Engineer: The target is choline kinase from Mesangiospermae.

Target sequence: MIDEENSSITFIDYEFASHNHIAYDLAYHFCEMEADYHSDNPHVIHYSKYPGLEERQRFIYIYLSSDGKKPSNIEVEQLVNVAEKYTLACHLFYGLWGLLWNAIRTADFDCKEYARQRLEQYWSKKITLLDSSSIISQNGICQ

Starting binder sequence: MPLSDEELSSESFDELALLFAAEFAERIERSGLPEEEKKRRARRALKAIASKNAQFVENSRDEGEEEFAEFLRRVRRRAAQ

Predicted starting complex, target first:
């Protein structure tokens, strides 16, 4: 039962999942938990609803267990970290989606504000990832 | 001439994608196309960007990220089983 006013958001879910890396699919899932598209303000991103580390670890453990093999703690930790790098791509994609759909202007969804929030997440995450890479480089070369 | 895959995977990919989105939006607004055609074109554009976007993340990693890339390939093999 799909609300036609939100069919663009449902389409994003389908398009996003197609031919993606597993880590990208996981990042997408976690980023979608920040949204409540059926609320009174469907464009608002609830940053605090991004799942915490323990919840992401549990989800990824279950995900990796679906093939009948139990993953090691190291495998779970690695996929958690990799998925976090792919949240950058998710935020950029959602921002770009909002910019394009704002230009089409066919629904009462505030695509412009949605895009602003997602691009803000993108730039904030990009800075965090660059800082982590810089720290690793400094330690590897001697500060 | 369209940008090469190498240029789209460079450190400037996000800037190029945002510029593309702005130019695409202006073209779509001016196009006079039916809403369904505008959506179809926007979906195709986003699908192409999503493909390059994933490549951008992988290609923007430094040499210290090689273990990360190999881990991704291993996880994909497990998921495909």
């Amino acid at each position: 039962m799909i609300d036609e006013e939100n069919s663009s958001i449902t389409f994003i879910d389908y398009e996003f999942a197609s031919h993606n890396h597993i880590a990208y699919d996981l990042a997408y899932h976690f980023c979608e938990m920040e949204a409540d598209y059926h609320s009174d303000n469907p464009h608002v991103i609830h940053y605090s609803k991004y799942p915490g580390l323990e919840e992401r670890q549990r989800f990824i453990y279950i995900y990796l267990s679906s093939d009948g093999k139990k993953p090691s703690n190291i495998e779970v930790e690695q996929l958690v970290n990799v998925a976090e790098k792919y949240t950058l791509a998710c935020h950029l994609f959602y921002g770009l989606w909002g910019l394009l759909w704002n230009a089409i202007r066919t629904a009462d969804f505030d695509c412009k504000e949605y895009a602003r929030q997602r691009l803000e997440q993108y730039w904030s995450k990009k800075i965090t990832l660059l800082d982590s890479s810089s720290i690793i480089s400094q330690n590897g070369i001697c500060q | 001439m369209p940008l090469s895959d190498e240029e789209l995977s460079s450190e400037s990919f996000d800037e190029l994608a945002l510029l593309f989105a702005a130019e695409f939006a202006e073209r779509i607004e001016r196009s006079g196309l039916p809403e369904e055609e505008k959506k179809r074109r926007a979906r195709r554009a986003l699908k192409a960007i999503a493909s390059k976007n994933a490549q951008f993340v992988e290609n923007s990693r430094d040499e210290g990220e090689e273990e990360f890339a190999e881990f991704l390939r291993r996880v994909r093999r497990r998921a495909a089983q």

Analyst: Every structure and outcome here is a computed prediction, with nothing measured in a lab.

Engineer: The first step mutates the binder with Ala25Ser+Ala45Leu+Ser51Tyr. Ala25 grazes target Leu99 and Ala103, Ala45 grazes target Leu100, and Ser51 has no regular partner. What happens?

Analyst: Predicted binding is greatly reduced, and the binder has no reliable placement. A larger side chain may crowd its surroundings, but no single mutation can be blamed. The starting design stays as the baseline.

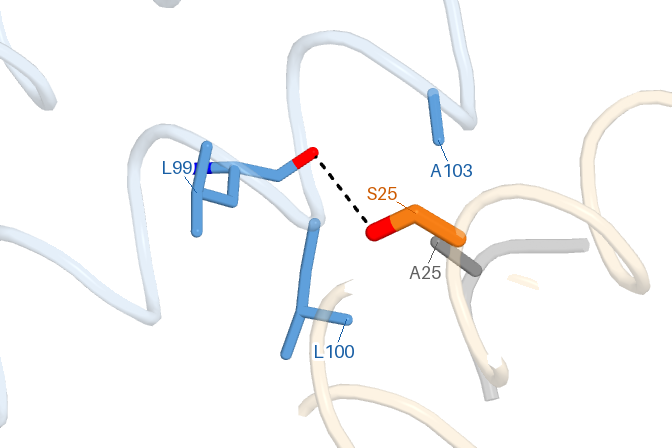
Ala25Ser beside target Leu99, Leu100 and Ala103, with the old side chain gray, the new one orange and target residues blue. These views use one predicted model apiece and draw its polar contacts as dashes; only those that persist from model to model count as bonds in the text.

Engineer: Next is Ile28Phe+Arg43Leu+Arg74Leu. Ile28 skims target Ile104, Arg43 rests against target Phe11 and Trp101, and Arg74 hydrogen-bonds to target Gln78.

Analyst: This is expected to be a much weaker binder, so the baseline stands. The variant's position on the target is uncertain. Losing the arginines' reach and polar tips could matter, as could the phenylalanine's bulk.

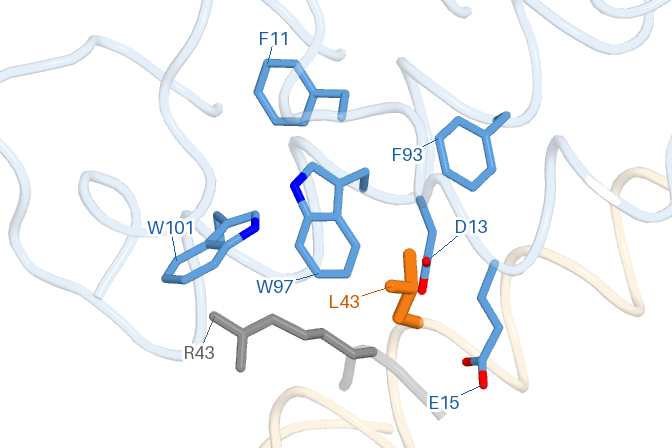
Arg43Leu with nearby target residues including Phe11, Trp97 and Trp101.

Engineer: What about Leu18Ile+Ala25Ser+Val57Phe? In helix 1, Leu18 lies against target Leu96 and Leu119, and Ala25 grazes target Leu99 and Ala103. In helix 2, Val57 meets target Tyr86.

Analyst: Predicted binding is improved, making this the baseline. Ile18 contacts target Leu92, Leu119 and Trp123, Ser25 hydrogen-bonds to the backbone of target Leu99 and Ala103, and Phe57 covers target Leu88 and Ala89. Better nonpolar fit and a small hydroxyl reaching the backbone may both contribute. Ala25Ser also appears in the first step, so that loss probably involves its companions.

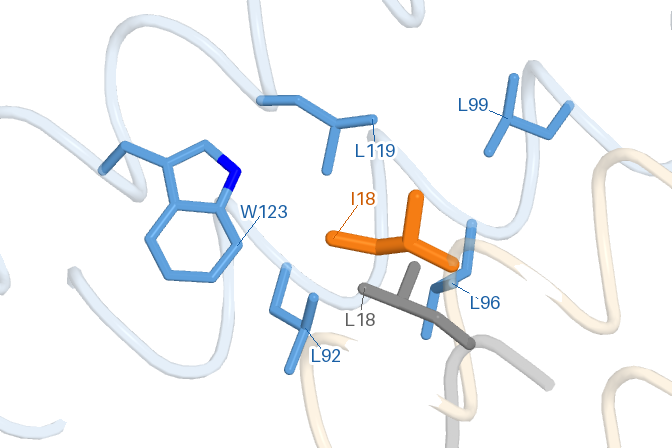
Leu18Ile among target Leu92, Leu96, Leu99, Leu119 and Trp123.

Engineer: Binder Ile28 now rests on target Ala103. What does Ile28Asn do?

Analyst: Predicted binding is unchanged, and the baseline keeps isoleucine. Asn28 touches the same alanine, suggesting that this contact doesn't require a hydrophobic side chain.

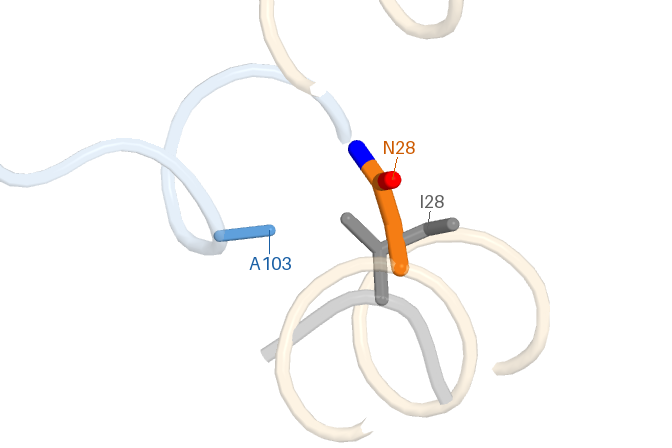
Ile28Asn next to target Ala103.

Engineer: Then comes Lys38Glu+Leu46Ile+Phe71Gln. Lys38 brushes target Ala103 and Ile104, Leu46 sits among target Phe93, Trp97, Leu100 and Trp101, and Phe71 meets target Gln78 and Leu79.

Analyst: The predicted effect is strongly negative, and none of it is kept. Without a dependable bound arrangement, I can't separate the charge reversal at 38, the altered branching at 46 and the lost ring at 71.

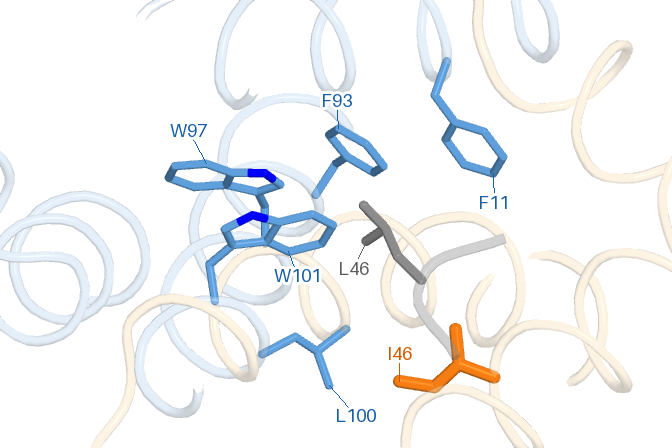
Leu46Ile, overlaid on the earlier pose, with target Phe93, Trp97, Leu100 and Trp101.

Engineer: And Lys38Ile+Ile49Val+Leu72Met? Lys38 has those light contacts with target Ala103 and Ile104, Ile49 leans on target Leu96, and Leu72 just reaches target Val82.

Analyst: The set is expected to hurt badly, so the baseline holds. The binder's placement is again unreliable. Replacing Lys38 is common to this step and the previous one, which makes it a suspect, though shortening Ile49 could also cost packing.

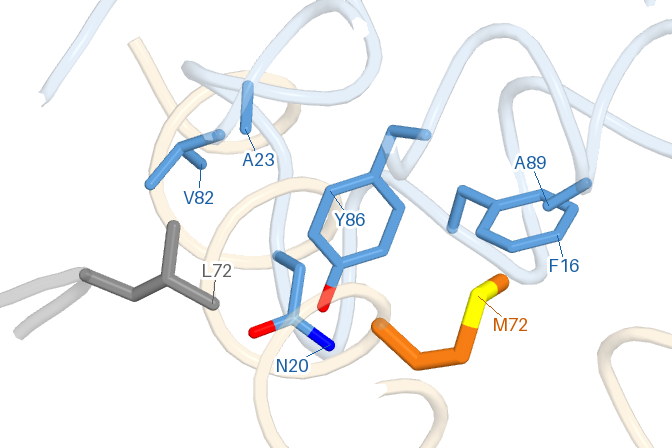
Leu72Met, overlaid on the earlier pose, with target residues including Val82, Tyr86 and Ala89.

Engineer: The next step is Ala22Ile+Leu46Asp+Arg76His. Ala22 grazes target Leu99, Leu46 nestles among target Phe93, Trp97, Leu100 and Trp101, and Arg76 hydrogen-bonds to the backbone of target His19.

Analyst: Predicted binding is about the same, and the baseline is kept. Ile22 lies against target Leu99, Asp46 only brushes the hydrophobic patch, and His76 hydrogen-bonds to target Ser134. The binder shifts and gains packing on target Leu100 and Ile104, which may offset the cost of putting a charge beside nonpolar residues.

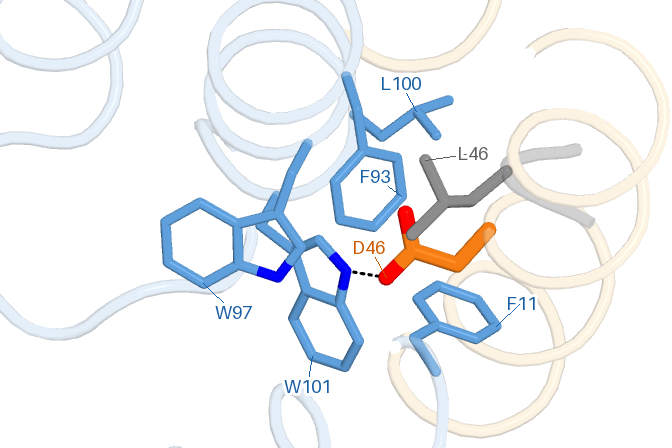
Leu46Asp with target Phe11, Phe93, Trp97, Leu100 and Trp101.

Engineer: What about Lys38Tyr alone, replacing the lysine that skims target Ala103 and Ile104?

Analyst: It is predicted to destabilize the complex severely, leaving no trustworthy pose, and Lys38 stays. Glutamate, isoleucine and tyrosine here all accompany large losses, and this step isolates the position. Lysine's charge or flexibility may matter, perhaps within the binder itself, but its faint target contacts don't explain the result.

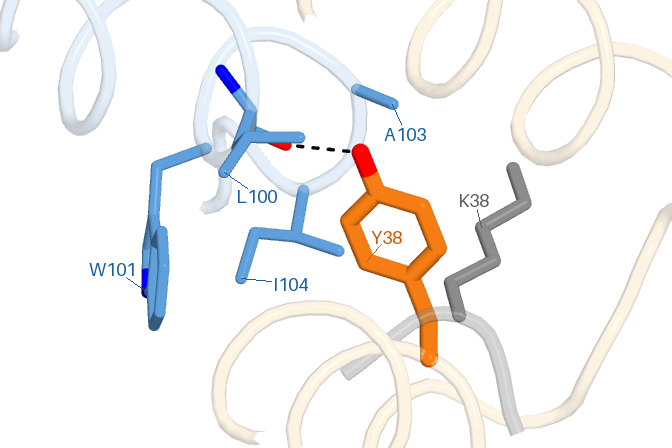
Lys38Tyr near target Leu100, Trp101, Ala103 and Ile104.

Engineer: Binder Asp14 touches target Leu92, Tyr122 and Trp123, hydrogen-bonds to that tyrosine, and forms a salt bridge with target Lys126. How does Asp14Asn fare?

Analyst: Predicted binding is sharply reduced, so aspartate is retained. Asn14 keeps the hydrogen bond and the leucine contact, but the salt bridge and aromatic packing disappear as the binder shifts. Since asparagine is nearly the same size, the missing negative charge is the likely cause.

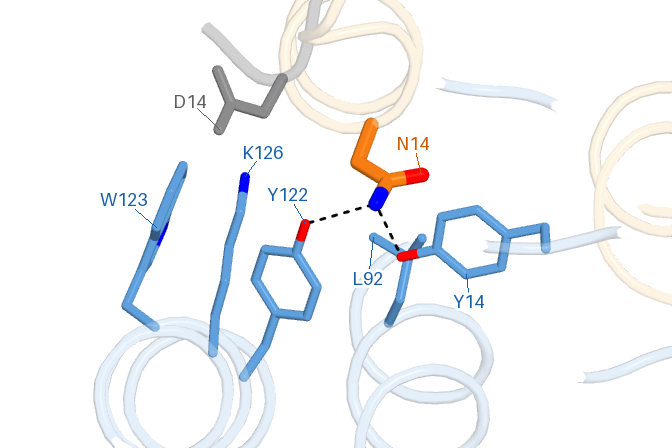
Asp14Asn with target Leu92, Tyr122, Trp123 and Lys126.

Engineer: Next is Glu29Ala+Glu35Arg+Ala54Arg. The old residues rest on target Ala103, Ile104 and Phe16, respectively.

Analyst: The predicted effect is positive, and all three join the baseline. The binder shifts, with Ala29 and Arg35 keeping their partners. Arg35 adds a hydrogen bond to the backbone of target Arg105, while Arg54 lies against target Tyr24 and hydrogen-bonds to target Asn20 and the His19 backbone. Arginine's length and donor groups plausibly suit these target loops, though the credit can't be divided.

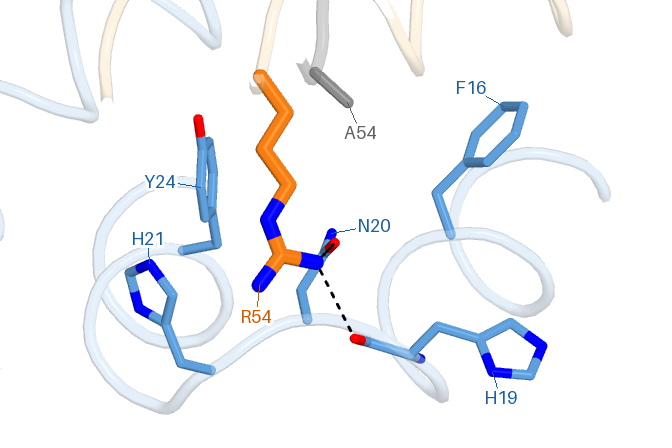
Ala54Arg with target Phe16, His19, Asn20, His21 and Tyr24.

Engineer: Binder Lys47, in helix 2, lies against target Phe16. What follows from Lys47Pro?

Analyst: It is expected to hurt and is dropped. Pro47 meets target Phe11 instead, binder Ala42 and Leu46 lose target Trp101, and binder Arg35 loses its hydrogen bond. Proline lacks the backbone NH that a helix relies on, so it probably distorts this stretch.

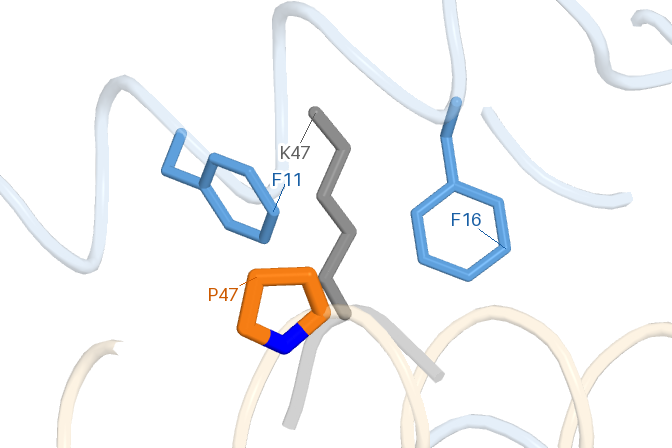
Lys47Pro near target Phe11 and Phe16.

Engineer: In the same helix, Ala42 touches target Trp101. What does Ala42Ile do?

Analyst: This is expected to be a stronger binder, and it becomes the baseline. Ile42 reaches target Leu100 and Ile104 as well as Trp101, and binder Lys39 also gains contact with that tryptophan. The larger hydrophobic side chain likely fills space that alanine leaves open.

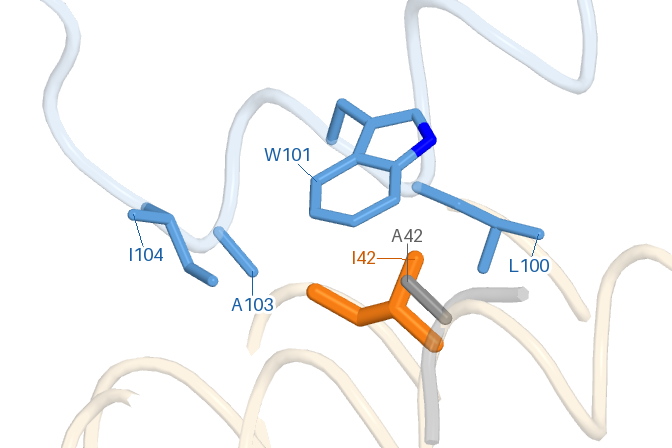
Ala42Ile with target Leu100, Trp101, Ala103 and Ile104.

Engineer: Now Asp14Gly+Arg43Phe+Ala50Pro. Asp14 engages target Leu92, Tyr122, Trp123 and Lys126, Arg43 lies on target Trp101, and Ala50 on target Phe93.

Analyst: Predicted binding is reduced, so the baseline stays. The binder shifts, Gly14 and Pro50 make only glancing contacts, and Phe43 has no regular partner. Binder Glu15 takes over the salt bridge to target Lys126, perhaps softening the loss. Removing Asp14 is a plausible cause, as is another proline in helix 2.

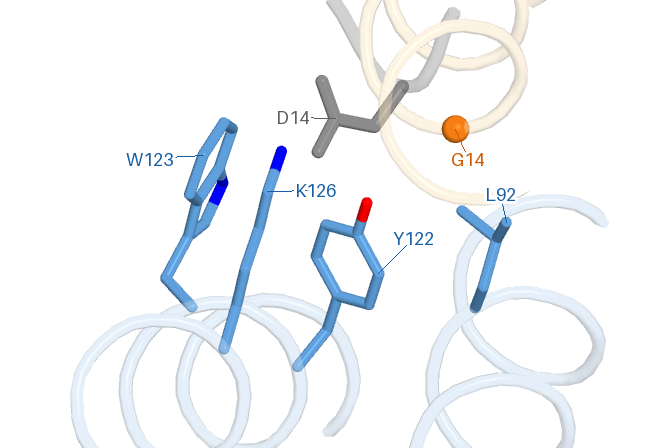
Asp14Gly with target Leu92, Tyr122, Trp123 and Lys126.

Engineer: How about Glu7Met+Ile42Val+Glu65Asp? Glu7 has no lasting target contact, Ile42 meets target Leu100, Trp101 and Ile104, and Glu65 forms a salt bridge with target Lys85.

Analyst: The predicted effect is neutral, and the baseline is kept. Met7 and Asp65 don't engage the target, while Val42 retains target Leu100 and Trp101. A smaller branched side chain seems adequate at 42, and that salt bridge looks dispensable.

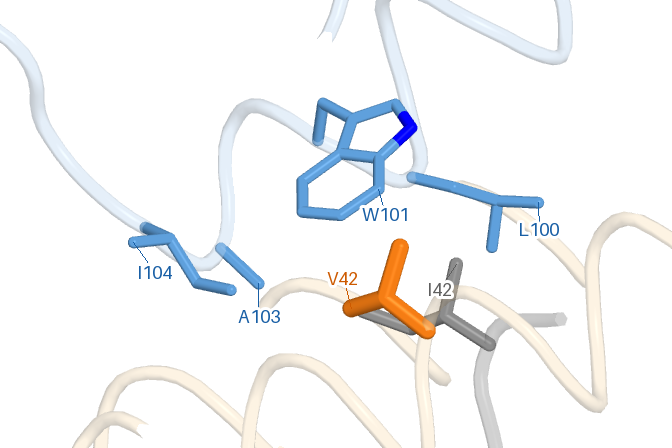
Ile42Val beside target Leu100, Trp101, Ala103 and Ile104.

Engineer: Binder Asn53 hydrogen-bonds to the backbone of target Ala89. What happens with Asn53Thr?

Analyst: Predicted binding is about the same, so Asn53 remains. Thr53 gives up the bond and only brushes target Leu92 and Leu96. Either the bond is worth little, or new packing elsewhere, such as binder Ile49 against target Leu100, compensates.

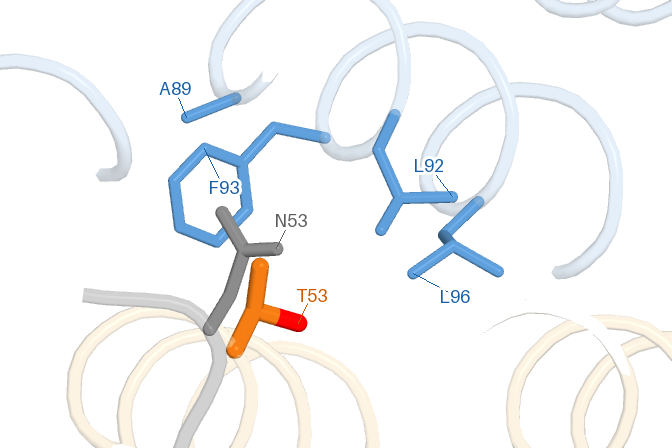
Asn53Thr with target Ala89, Leu92, Phe93 and Leu96.

Engineer: Next is Ser10Arg+Phe71Trp+Leu72Val. Ser10 has no regular partner. In helix 3, Phe71 touches target Glu75, and Leu72 touches target Ile22 and Leu79.

Analyst: The set is expected neither to help nor to hurt, and isn't carried forward. None of the new residues holds a target contact, which suggests that this part of helix 3 contributes little.

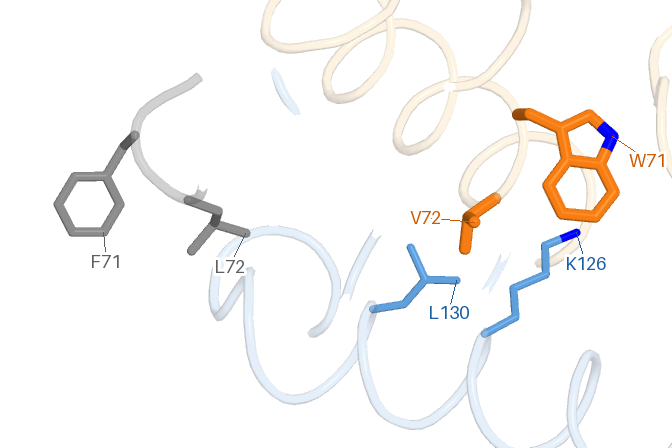
Phe71Trp+Leu72Val, with the old binder overlaid on the new pose and target Lys126 and Leu130 drawn.

Engineer: Binder Lys39 forms a salt bridge with target Glu4 and lies along target Trp101 and Ile104. What does Lys39Glu do?

Analyst: It leaves predicted binding unchanged, and the baseline keeps lysine. Glu39 loses the salt bridge but preserves the packing, so the side chain's carbon stem may matter more than its charge.

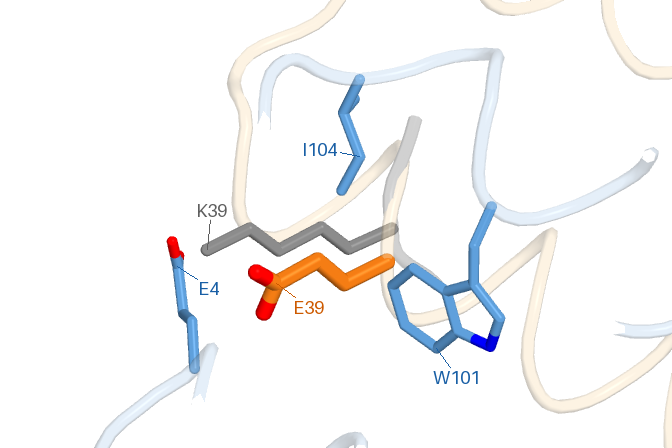
Lys39Glu with target Glu4, Trp101 and Ile104.

Engineer: And Glu7Arg+Ala69Leu+Arg73Asp? Ala69 grazes target His21, while the other two have no consistent target contact.

Analyst: The predicted effect is negligible, so the baseline holds. Arg7 and Asp73 also lack partners. Leu69 reaches target Val82 while binder Phe71 loses target Glu75, possibly an even trade.

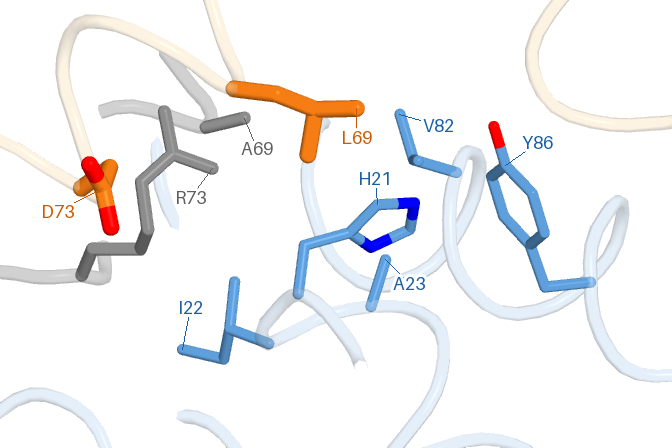
Ala69Leu+Arg73Asp with target residues including His21, Ile22 and Val82.

Engineer: Binder Phe56, in helix 2, has no lasting contact with the target. What about Phe56Tyr?

Analyst: Predicted binding is essentially unchanged, and phenylalanine stays. Tyr56 doesn't engage the target either, so its added hydroxyl probably finds nothing there to bond with.

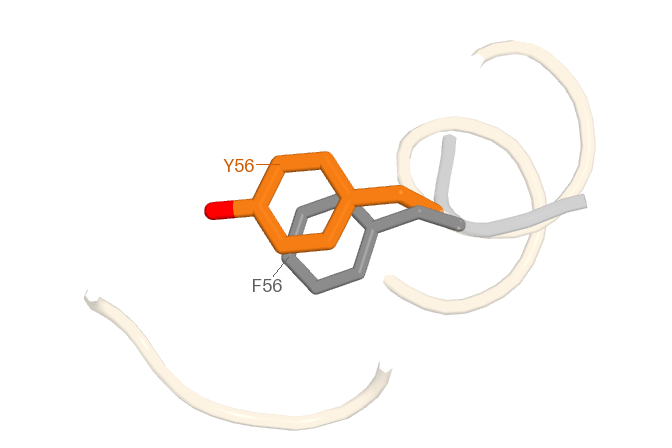
Phe56Tyr, with no target residue close enough to be drawn.

Engineer: Which design comes out best overall?

Analyst: The baseline carrying Leu18Ile+Ala25Ser+Glu29Ala+Glu35Arg+Ala42Ile+Ala54Arg+Val57Phe. It is expected to be a far stronger binder than the start, and its interface is predicted with confidence.

Final binder sequence: MPLSDEELSSESFDELAILFAAEFSERIARSGLPREEKKRRIRRALKAIASKNRQFFENSRDEGEEEFAEFLRRVRRRAAQ

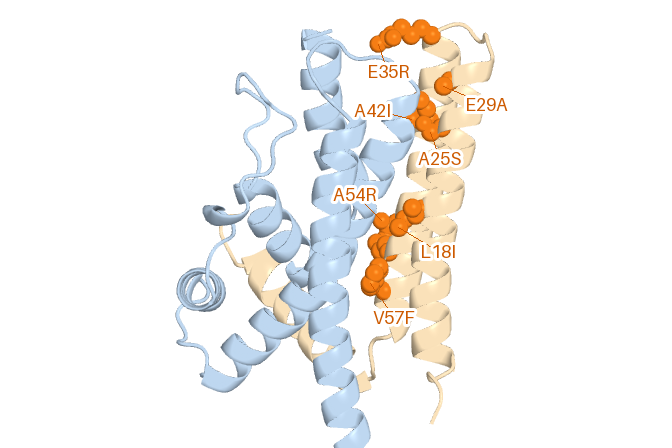
The whole final complex, with the target pale blue, the binder pale orange and side chains that differ from the start as orange spheres.

Engineer: So what does this target want from a binder?

Analyst: The predictions favor binder helices 1 and 2 covering the hydrophobic target surface from Leu88 to Ile104. The clearest preferences in the binder are aspartate at 14, facing target Tyr122 and Lys126, lysine at 38, and a branched hydrophobic residue at 42, against target Leu100 and Trp101. Nonpolar Ile18 and Phe57, a small hydroxyl at 25, and arginines at 35 and 54 reaching the target's loops are favored too, though only as members of groups.

The predictions tolerate changes at binder positions 28, 39, 53 and 56, and at several in helix 3. Even the well-surrounded Leu46 is replaceable in one combination, so contacts alone are a poor guide to importance. The predictions argue against neutralizing Asp14, replacing Lys38 or putting proline in helix 2.